# Fitting a helical minibinder to a STAS/SEC14 domain surface

How can a small protein cover a patch of greasy side chains while also accommodating the charges around it? That was the problem posed by a helical face of a STAS/SEC14 domain-containing protein from Cytophagales, where leucine, methionine and aromatic residues lay among glutamates, an aspartate and lysines. All structures and outcomes here were computationally predicted, and none was tested experimentally.

Target sequence: MENSIIYQDSHVEIHFEDNQKYLRCHWHGTVLTEEALSAYKTGLKFMRKNKVLMWIDDFQKINLPPEETLMYIEHMWYPDAEEYGIKKHAFLVKEMGFETSVFEDAVLMANKKTKIKVKFFTEIEKVEKWLNVIED

Starting binder, 84 residues: MREKILSKTKDPKMKRAIKSFFYMIDFWRIDKREGGINSEDFKKAEKRLFDKFYSLIDEFGEENTKDVTEFFIKVLKEVYEESQ

In silico complex, binder last:
């Protein structure tokens, strides 16, 4: 079973898994905020035309995103993503720890106005398992 | 000017709200550069920017947000004069 690549540049690849209806954003290298916005905007355009239930930010190969990117997600991306049908936002990270916990608190604050469920993982298999969990 | 406004703001909640507003200005200007003032992206970003501006005034009061208001007026003039 082959994933579709819907966007690719030198910093990110976005894969669509049509069977499970998720987008997985593979981040690599050093990413400027404007480059991140291009990826998130492309994802929104895709969500508008295709059924997508989950967005996965794969940060296993780069550091957690800066504050400016999170501000974009909060004010520009989350409202549209929810409107277009996103139910879950998964963060796939290198490790769980204090830095990840601080970032998770910031994401929960950013997401206070939507019903999108957010969760952090270190393994893609657990993300795919979580996709099938029904949450209120 | 942004740095001066932020340094004068002692309330952490207000400082975060103002910083968010400043980033939203940047996102709005990026949308102008990419698609122009008639683009769907620009119009949506502008609406959200104004909503944020008015929420700052509602939450923190007109006097406390005076410097932000003066800054925003300057930005609006700059952006729309560039489009003329």
């Amino acid at each position: 079973m082959e994933n579709s690549i819907i966007y690719q540049d030198s910093h990110v690849e976005i894969h669509f898994e049509d069977n499970q209806k998720y987008l997985r954003c593979h981040w690599h290298g050093t990413v400027l905020t404007e480059e991140a916005l291009s990826a998130y905007k492309t994802g929104l355009k895709f969500m508008r035309k295709n059924k997508v239930l989950m967005w996965i930010d794969d940060f296993q190969k780069i550091n957690l995103p800066p504050e400016e990117t999170l501000m974009y997600i909060e004010h520009m991306w989350y409202p549209d993503a929810e409107e277009y049908g996103i139910k879950k936002h998964a963060f796939l990270v290198k490790e769980m720890g204090f830095e990840t916990s601080v970032f998770e608190d910031a994401v929960l604050m950013a997401n206070k106005k939507t019903k999108i469920k957010v969760k952090f993982f270190t393994e893609i298999e657990k993300v795919e398992k979580w996709l099938n969990v029904i949450e209120d | 000017m942004r740095e001066k406004i932020l340094s004068k703001t002692k309330d952490p909640k207000m400082k975060r709200a103002i910083k968010s507003f400043f980033y939203m200005i940047d996102f709005w200007r990026i949308d102008k550069r990419e698609g122009g003032i008639n683009s769907e992206d620009f119009k949506k970003a502008e609406k959200r920017l104004f909503d944020k501006f008015y929420s700052l005034i509602d939450e923190f009061g007109e006097e406390n947000t005076k410097d932000v208001t003066e800054f925003f007026i300057k930005v609006l003039k700059e952006v729309y004069e560039e489009s003329q």

The binder approached mainly through its second helix. Its F27 lay against target L37, E68, M71, Y72 and M76, with Y23 on target E68 and M71, and M24 on target H75. Binder K19 and R33 formed salt bridges with target E67 and E34, while K44 and R48 of the third helix paired with target D80.

Every replacement below was made in the binder. Each mutant was built from the best design so far, initially the starting sequence, and compared with it.

## R16I + D31H + K44R

With R16I + D31H + K44R, predicted binding was greatly reduced. In helix 2, isoleucine lost R16's light touch on target M71 and E74. Histidine gave up D31's salt bridge to target K41 and only grazed Y72 and M76. In helix 3, R44 preserved the pairing with target D80.

Elsewhere, binder I30 gained packing on target L37 and binder D41 paired with target K41, but the central F27 slipped off target E68. The loss could not be assigned to any one replacement.

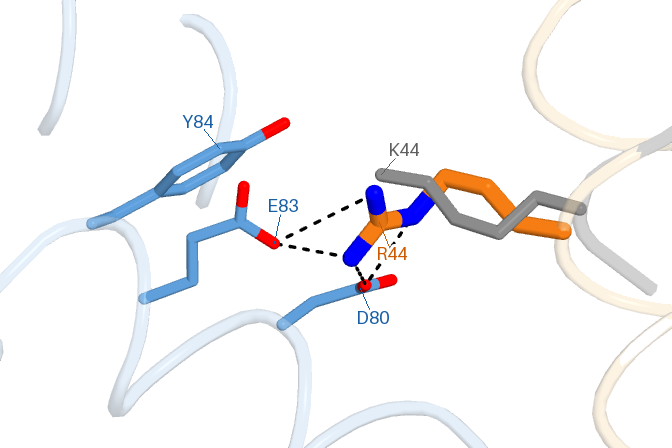
K44R near target D80, E83 and Y84, with the old side chain in gray, the new one in orange and target residues in blue. Here and below, any dashes link polar atoms that lie close in one sampled model; the text goes by what most predictions agree on, which may be fewer bonds.

## R16F

On its own, R16F underperformed in silico. Phenylalanine rested against target M71, where arginine had only brushed M71 and E74. Added packing was therefore no guarantee of improvement. Perhaps a flexible, charged side chain suited this spot near a glutamate better than a hydrophobic one.

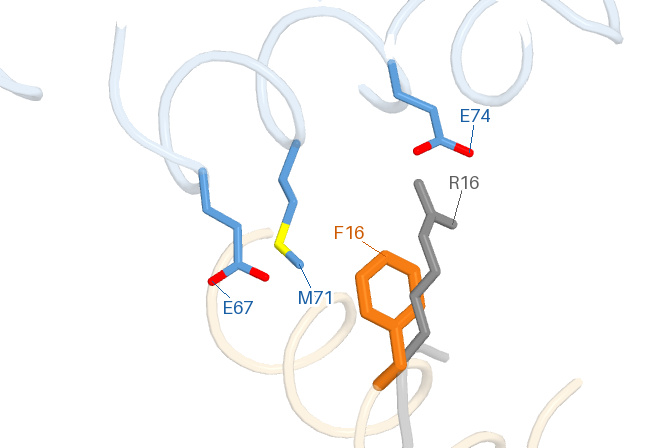
R16F beside target E67, M71 and E74.

## R16M + K19M + I30A

The mutant R16M + K19M + I30A underperformed badly in silico, and its position on the target became uncertain. The methionines removed positive charge from helix 2, including the lysine that had paired with target E67. Alanine shortened a side chain that had only just reached target E34, L37 and K41. Any of these losses could have contributed.

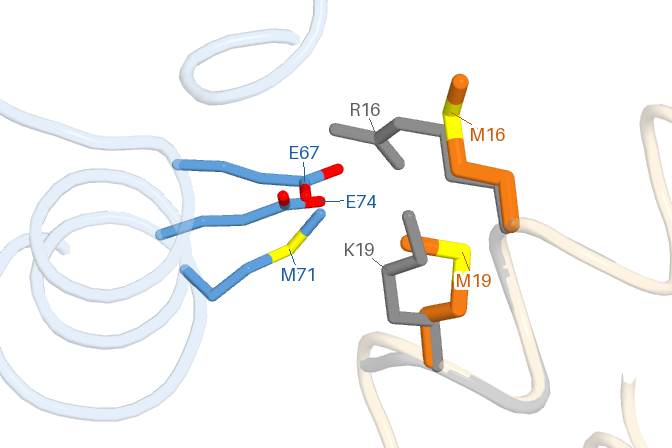
R16M + K19M overlaid on the earlier design's pose, with target E67, M71 and E74.

## S20K + E40P + R48L

Predicted binding fell steeply with S20K + E40P + R48L, which yielded no reliable complex. Binder S20 had sat against target H75, where lysine would need more room. Binder E40 had paired with target R48, and proline both removed that charge and risked distorting helix 3. The binder's own R48 had bridged to target D80 and hydrogen-bonded to the backbone of M76, neither of which a leucine side chain can do.

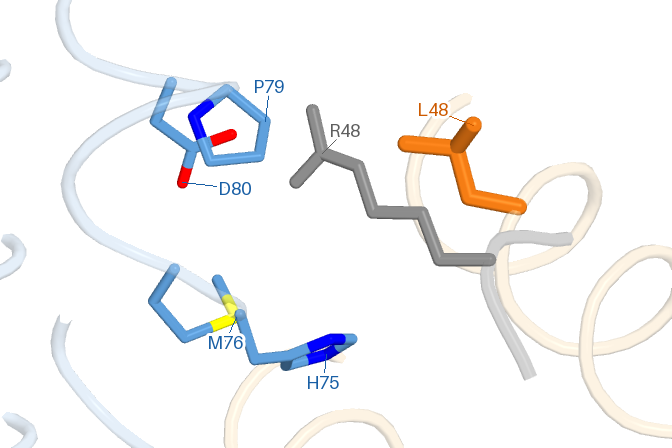
Binder R48L near target H75, M76, P79 and D80.

## I30L

The single replacement I30L reduced predicted binding. Isoleucine had made glancing contact with target E34, L37 and K41, whereas leucine skimmed only E34 and L37. Rearranging the same atoms apparently did nothing to close the gap between helix 2 and this patch.

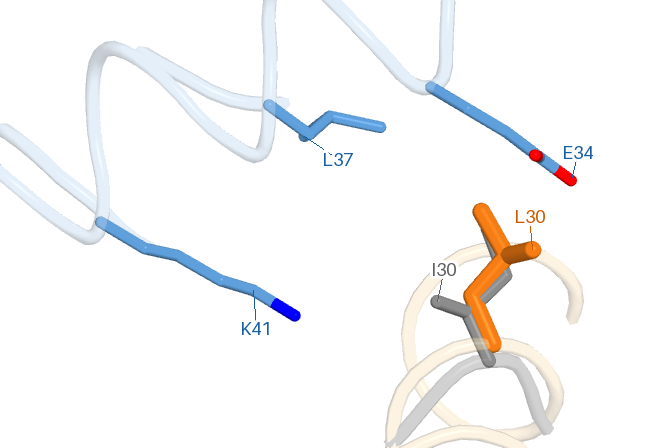
I30L facing target E34, L37 and K41.

## M24H

M24H underperformed by a wide margin in silico, leaving the binder without a dependable placement. Methionine had lain against target H75, and its flexible, nonpolar chain can mold itself to a ring. Histidine is stiffer and more polar, so it probably fitted this position beside the central phenylalanine poorly.

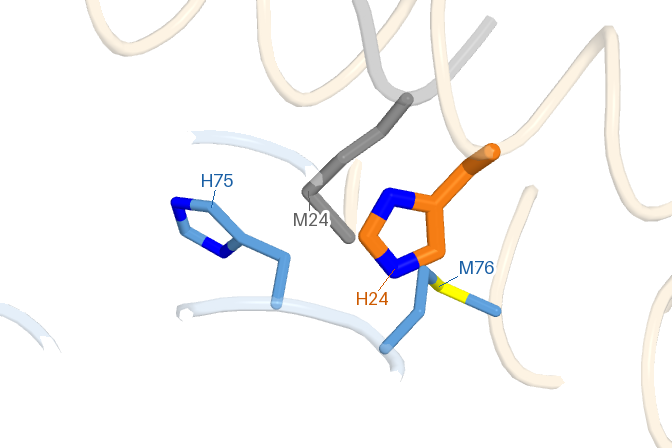
M24H next to target H75 and M76.

## F27Y + E40K + R48L

For F27Y + E40K + R48L, predicted binding was sharply reduced and no trustworthy pose emerged. Tyrosine added a hydroxyl to the ring nestled among target L37, M71, Y72 and M76, where it might have lacked room or a partner. In helix 3, E40K reversed a charge that had complemented target R48, and R48L again removed the links to target M76 and D80. The effect of the hydroxyl alone remained unknown.

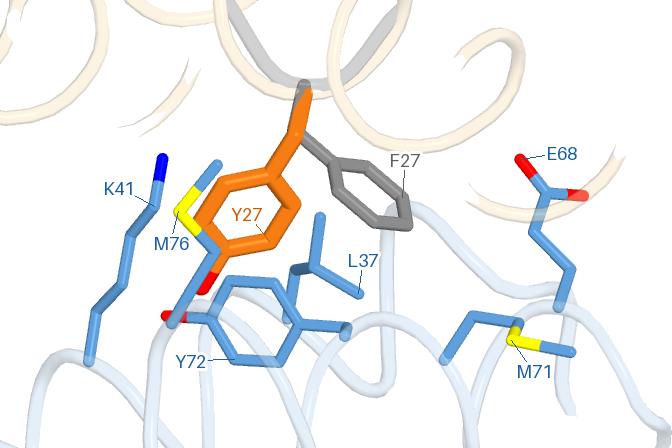
F27Y superimposed on the earlier design's pose, among target L37, K41, E68, M71, Y72 and M76.

## R33Y

R33Y alone caused a large drop in predicted binding, and the docking became uncertain. Arginine, toward the end of helix 2, had formed a salt bridge with target E34. Tyrosine cannot supply that positive charge, which suggested that the ion pair helped secure this end of the interface.

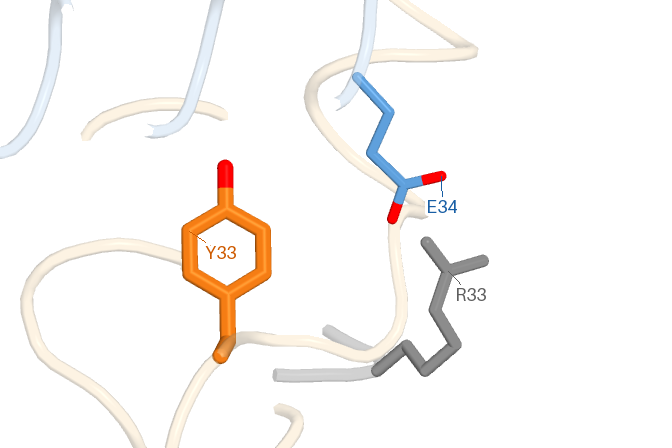
R33Y placed on the earlier design's pose, opposite target E34.

## I30F

I30F outperformed the starting design in silico. Where isoleucine had hardly reached the target, phenylalanine packed against its E34, L37 and K41. Binder D41 also gained a salt bridge to target K41.

Glutamate and lysine carry hydrocarbon stems below their charged tips, and a broad ring can cover these together with a neighboring leucine. Since leucine at position 30 had underperformed, reach and shape seemed to matter more than hydrophobicity alone. This mutant became the best design so far.

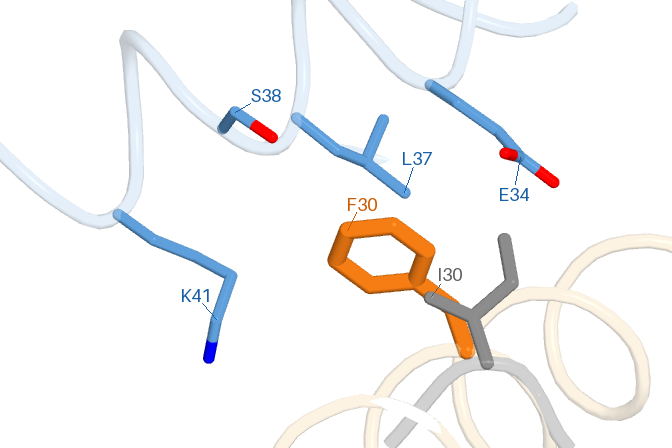
I30F with target E34, L37, S38 and K41.

## Y23F + D26N + R29D

Predicted binding was improved by Y23F + D26N + R29D, all in helix 2. F23 kept the packing that tyrosine had made on target E67, E68 and M71. D26 had no lasting contact in the preceding design, but N26 hydrogen-bonded to target E68. Position 29 engaged the target neither before nor after.

In the starting complex, D26 had been close to the like charge of target E68, so a neutral hydrogen-bond donor made chemical sense there. Its contribution was not isolated, however. All three replacements were carried forward with I30F in the best design so far.

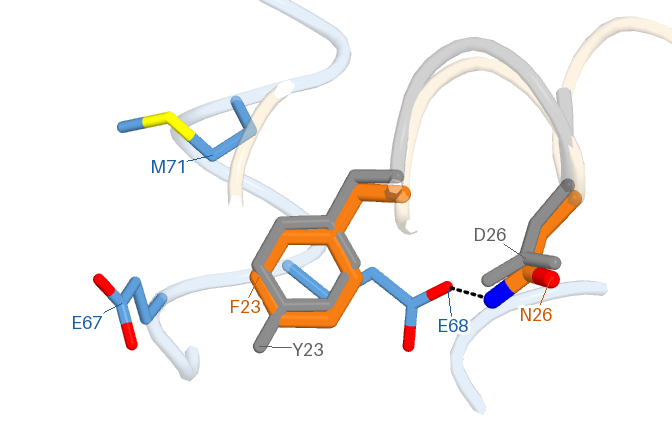
Y23F + D26N alongside target E67, E68 and M71.

## F23V + F30N + D41K

The combination F23V + F30N + D41K heavily underperformed in silico, with no credible bound arrangement. Valine and asparagine replaced the rings that had covered target M71 and L37, respectively. D41K put a positive charge where the binder had paired with target K41. Packing and charge complementarity were probably weakened together.

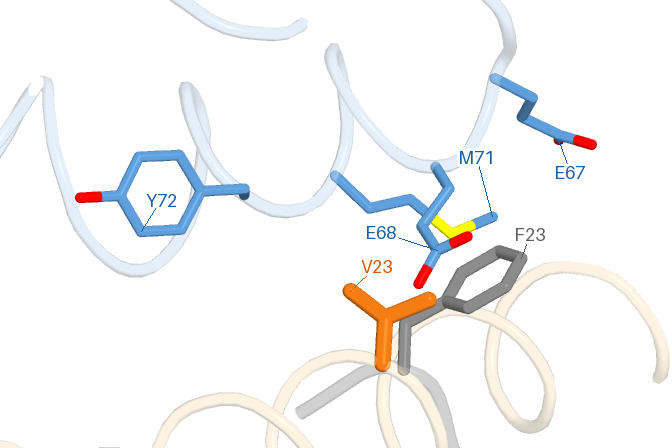
F23V near target E67, E68, M71 and Y72.

## K52Y

Introducing K52Y reduced predicted binding. This helix 3 lysine had touched target H75 in the starting complex but no longer did so consistently. Tyrosine restored packing on H75, so the contacts did not explain the decline.

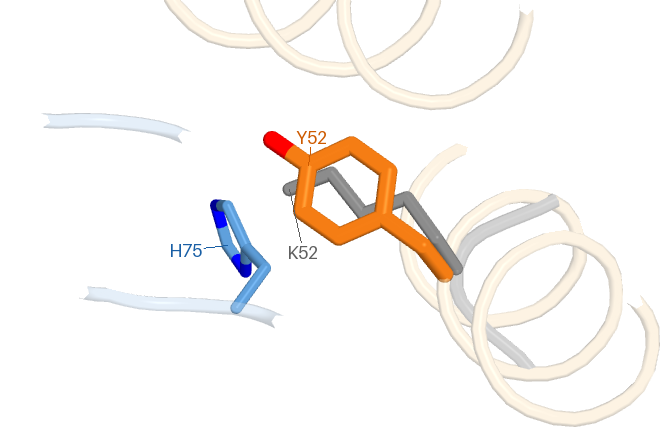
K52Y beside target H75.

## N38D + K52Y + S83G

N38D + K52Y + S83G underperformed in silico. Y52 again leaned on target H75, while position 38 in a loop and position 83 in helix 4 had no regular contact with the target in either form. The result resembled that of K52Y alone, with no sign of rescue by the other replacements.

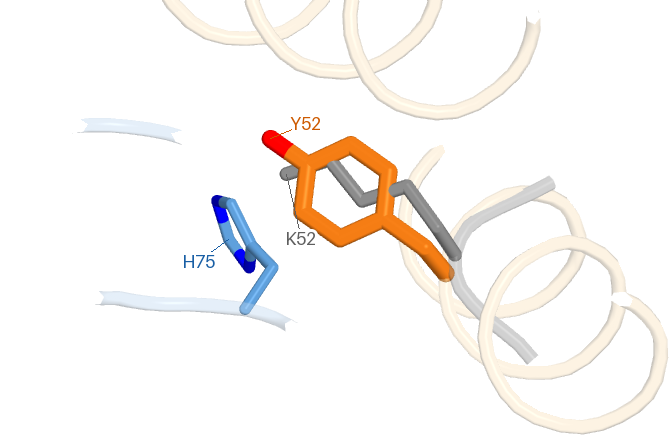
K52Y and target H75 in the mutant also carrying N38D + S83G.

## K19N + N26R + E40I

With K19N + N26R + E40I, predicted binding was reduced. Asparagine lost both the packing and the salt bridge that K19 had made with target E67. R26 exchanged the hydrogen bond to target E68 for a salt bridge, and position 40, no longer engaged by this stage, stayed that way. The new ion pair may have failed to compensate for the old one, although these effects were not separated.

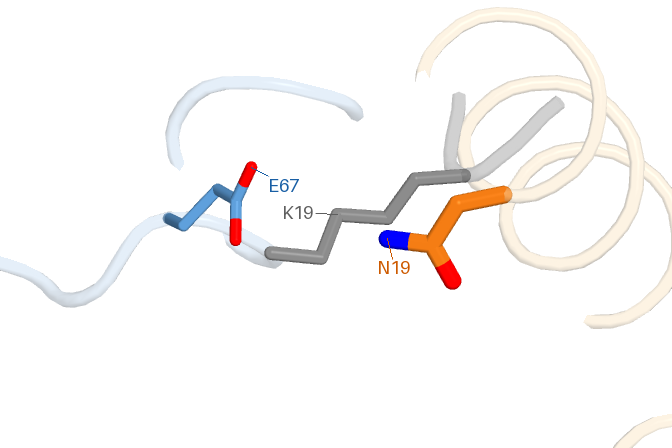
K19N opposite target E67.

## R33A + E40Q + A45K

A severe reduction in predicted binding followed R33A + E40Q + A45K, and the complex could not be modelled with confidence. Alanine removed the salt bridge to target E34, a loss shared with R33Y. E40Q altered a residue without a persistent contact, while A45K put a long, charged chain where helix 3 had just grazed target M76. Crowding there could have added to the damage.

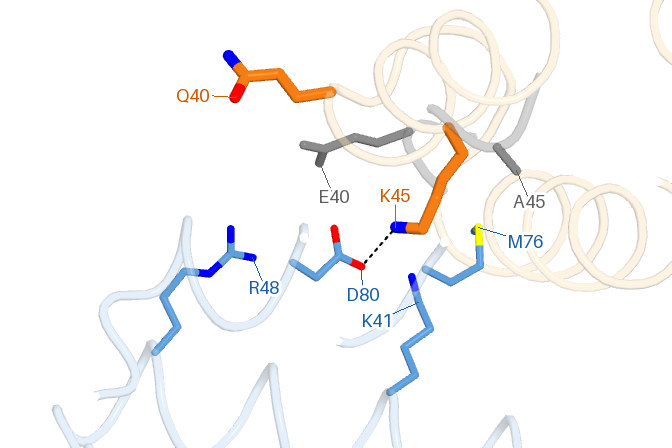
A45K + E40Q near target K41, R48, M76 and D80.

## R16Y + F23Y + N64K

R16Y + F23Y + N64K underperformed greatly in silico, and the binder shifted on the target. Y16 gained packing on target M71, as F16 had. Y23 kept target E68 and M71 but lost E67, and position 64 in helix 4 remained uninvolved. Tyrosine at 23 had been tolerated earlier, so the ring at 16 was a plausible contributor, though not a proven one.

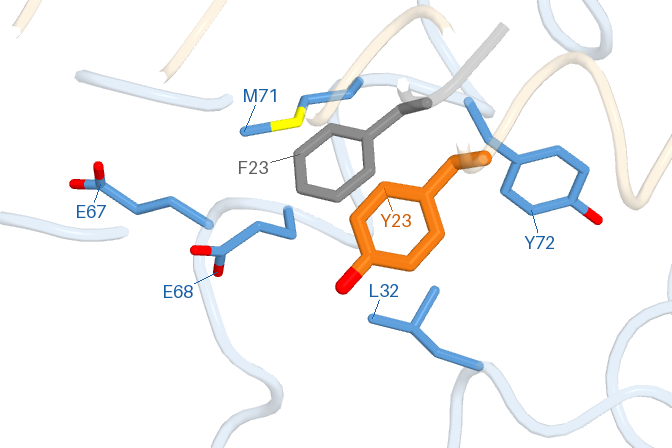
F23Y with target L32, E67, E68, M71 and Y72.

## K19P + F30M + A45S

Predicted binding was much reduced by K19P + F30M + A45S. Proline abandoned the lysine's contacts with target E67 and may have strained helix 2. M30 retained packing on target E34 and L37 but, unlike phenylalanine, missed K41. S45 settled against target M76 more closely than alanine had.

Target K41 also changed partners, losing binder D41 and gaining binder E34. The new contacts apparently did not offset the losses along helix 2.

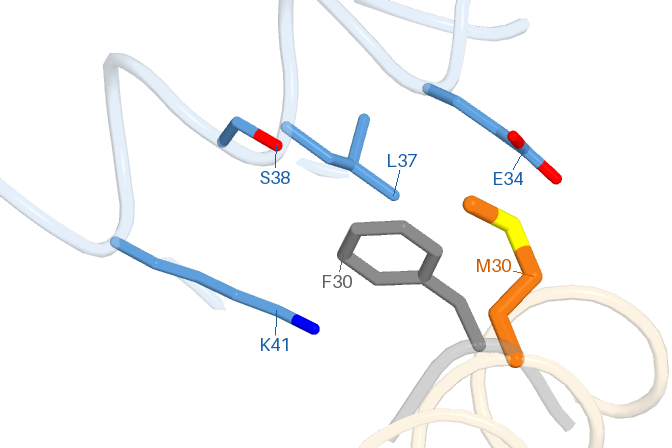
F30M facing target E34, L37, S38 and K41.

## I73K

I73K left predicted binding essentially unchanged. Neither side chain at this helix 4 position made sustained contact with the target, which was consistent with the neutral result. The replacement was not kept.

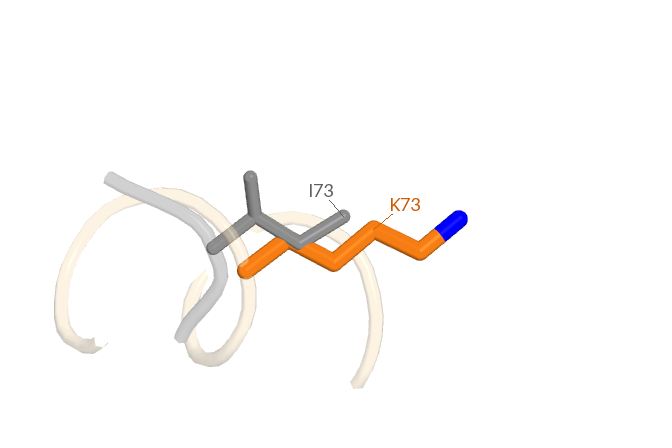
I73K, with no target residue near enough to be drawn.

## R33Y + A45E + R48K

The mutant R33Y + A45E + R48K fell far short in silico and had no well-defined placement. R33Y, already damaging alone, removed the pairing with target E34. A45E brought a charge next to the nonpolar target M76. R48K kept its charge, but lysine might not reproduce arginine's combination of packing on M76, bonding to its backbone and bridging to target D80. The presence of R33Y prevented a separate verdict on either helix 3 replacement.

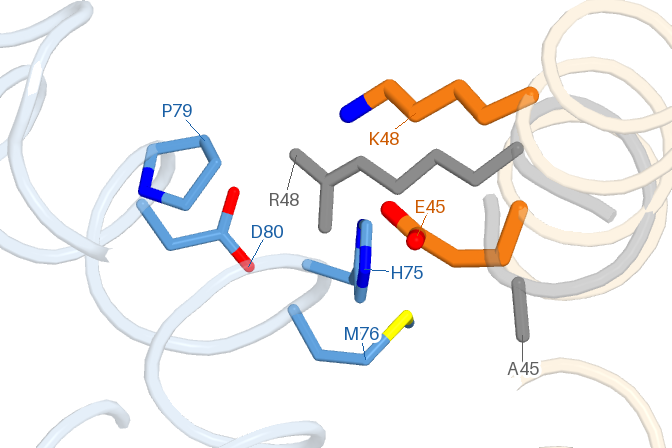
R48K + A45E laid over the earlier design's pose, with target H75, M76, P79 and D80.

## The resulting design

The best design overall carried Y23F + D26N + R29D + I30F. Its predicted binding was greatly improved over the start, and its interface was modelled with confidence.

Final sequence: MREKILSKTKDPKMKRAIKSFFFMINFWDFDKREGGINSEDFKKAEKRLFDKFYSLIDEFGEENTKDVTEFFIKVLKEVYEESQ

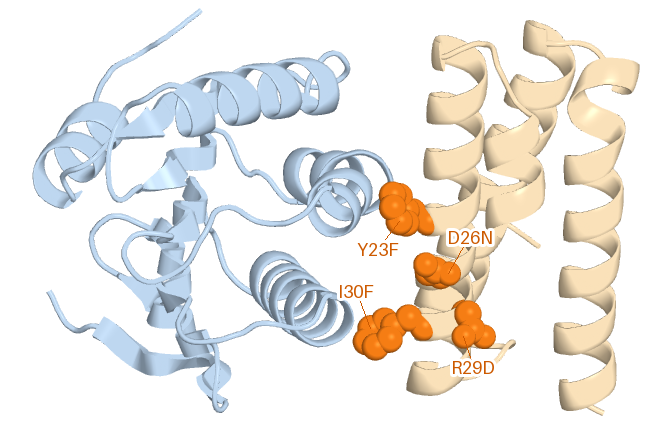
The final complex, with the target in pale blue, the binder in pale orange and side chains differing from the start as orange spheres.

## What this target asks of a binder

The predictions favored an aromatic stripe along helix 2, with F23 over target M71, F27 among target L37, M71, Y72 and M76, and F30 across target E34, L37 and K41. Single replacements gave the clearest support for phenylalanine at 30, methionine at 24 against target H75, and arginine at 33 opposite target E34.

Around this core, the favored design matched the target's polar groups. Binder K19 met target E67, neutral N26 bonded to target E68, and acidic D31 and D41 faced target K41. Binder K44 and R48 paired with target D80, with R48 also holding the backbone of M76. Most of these preferences rested on combined replacements and were less certain.

The predictions argued against histidine at 24, smaller side chains at 30 and loss of the positive charge at 33. More tentatively, they discouraged removing K19 or R48 and putting proline into the contacting helices. Aromatic rings were disfavored at 16 and 52 despite making new contacts, and the only added ring that paid off was the one extending the central patch toward target L37.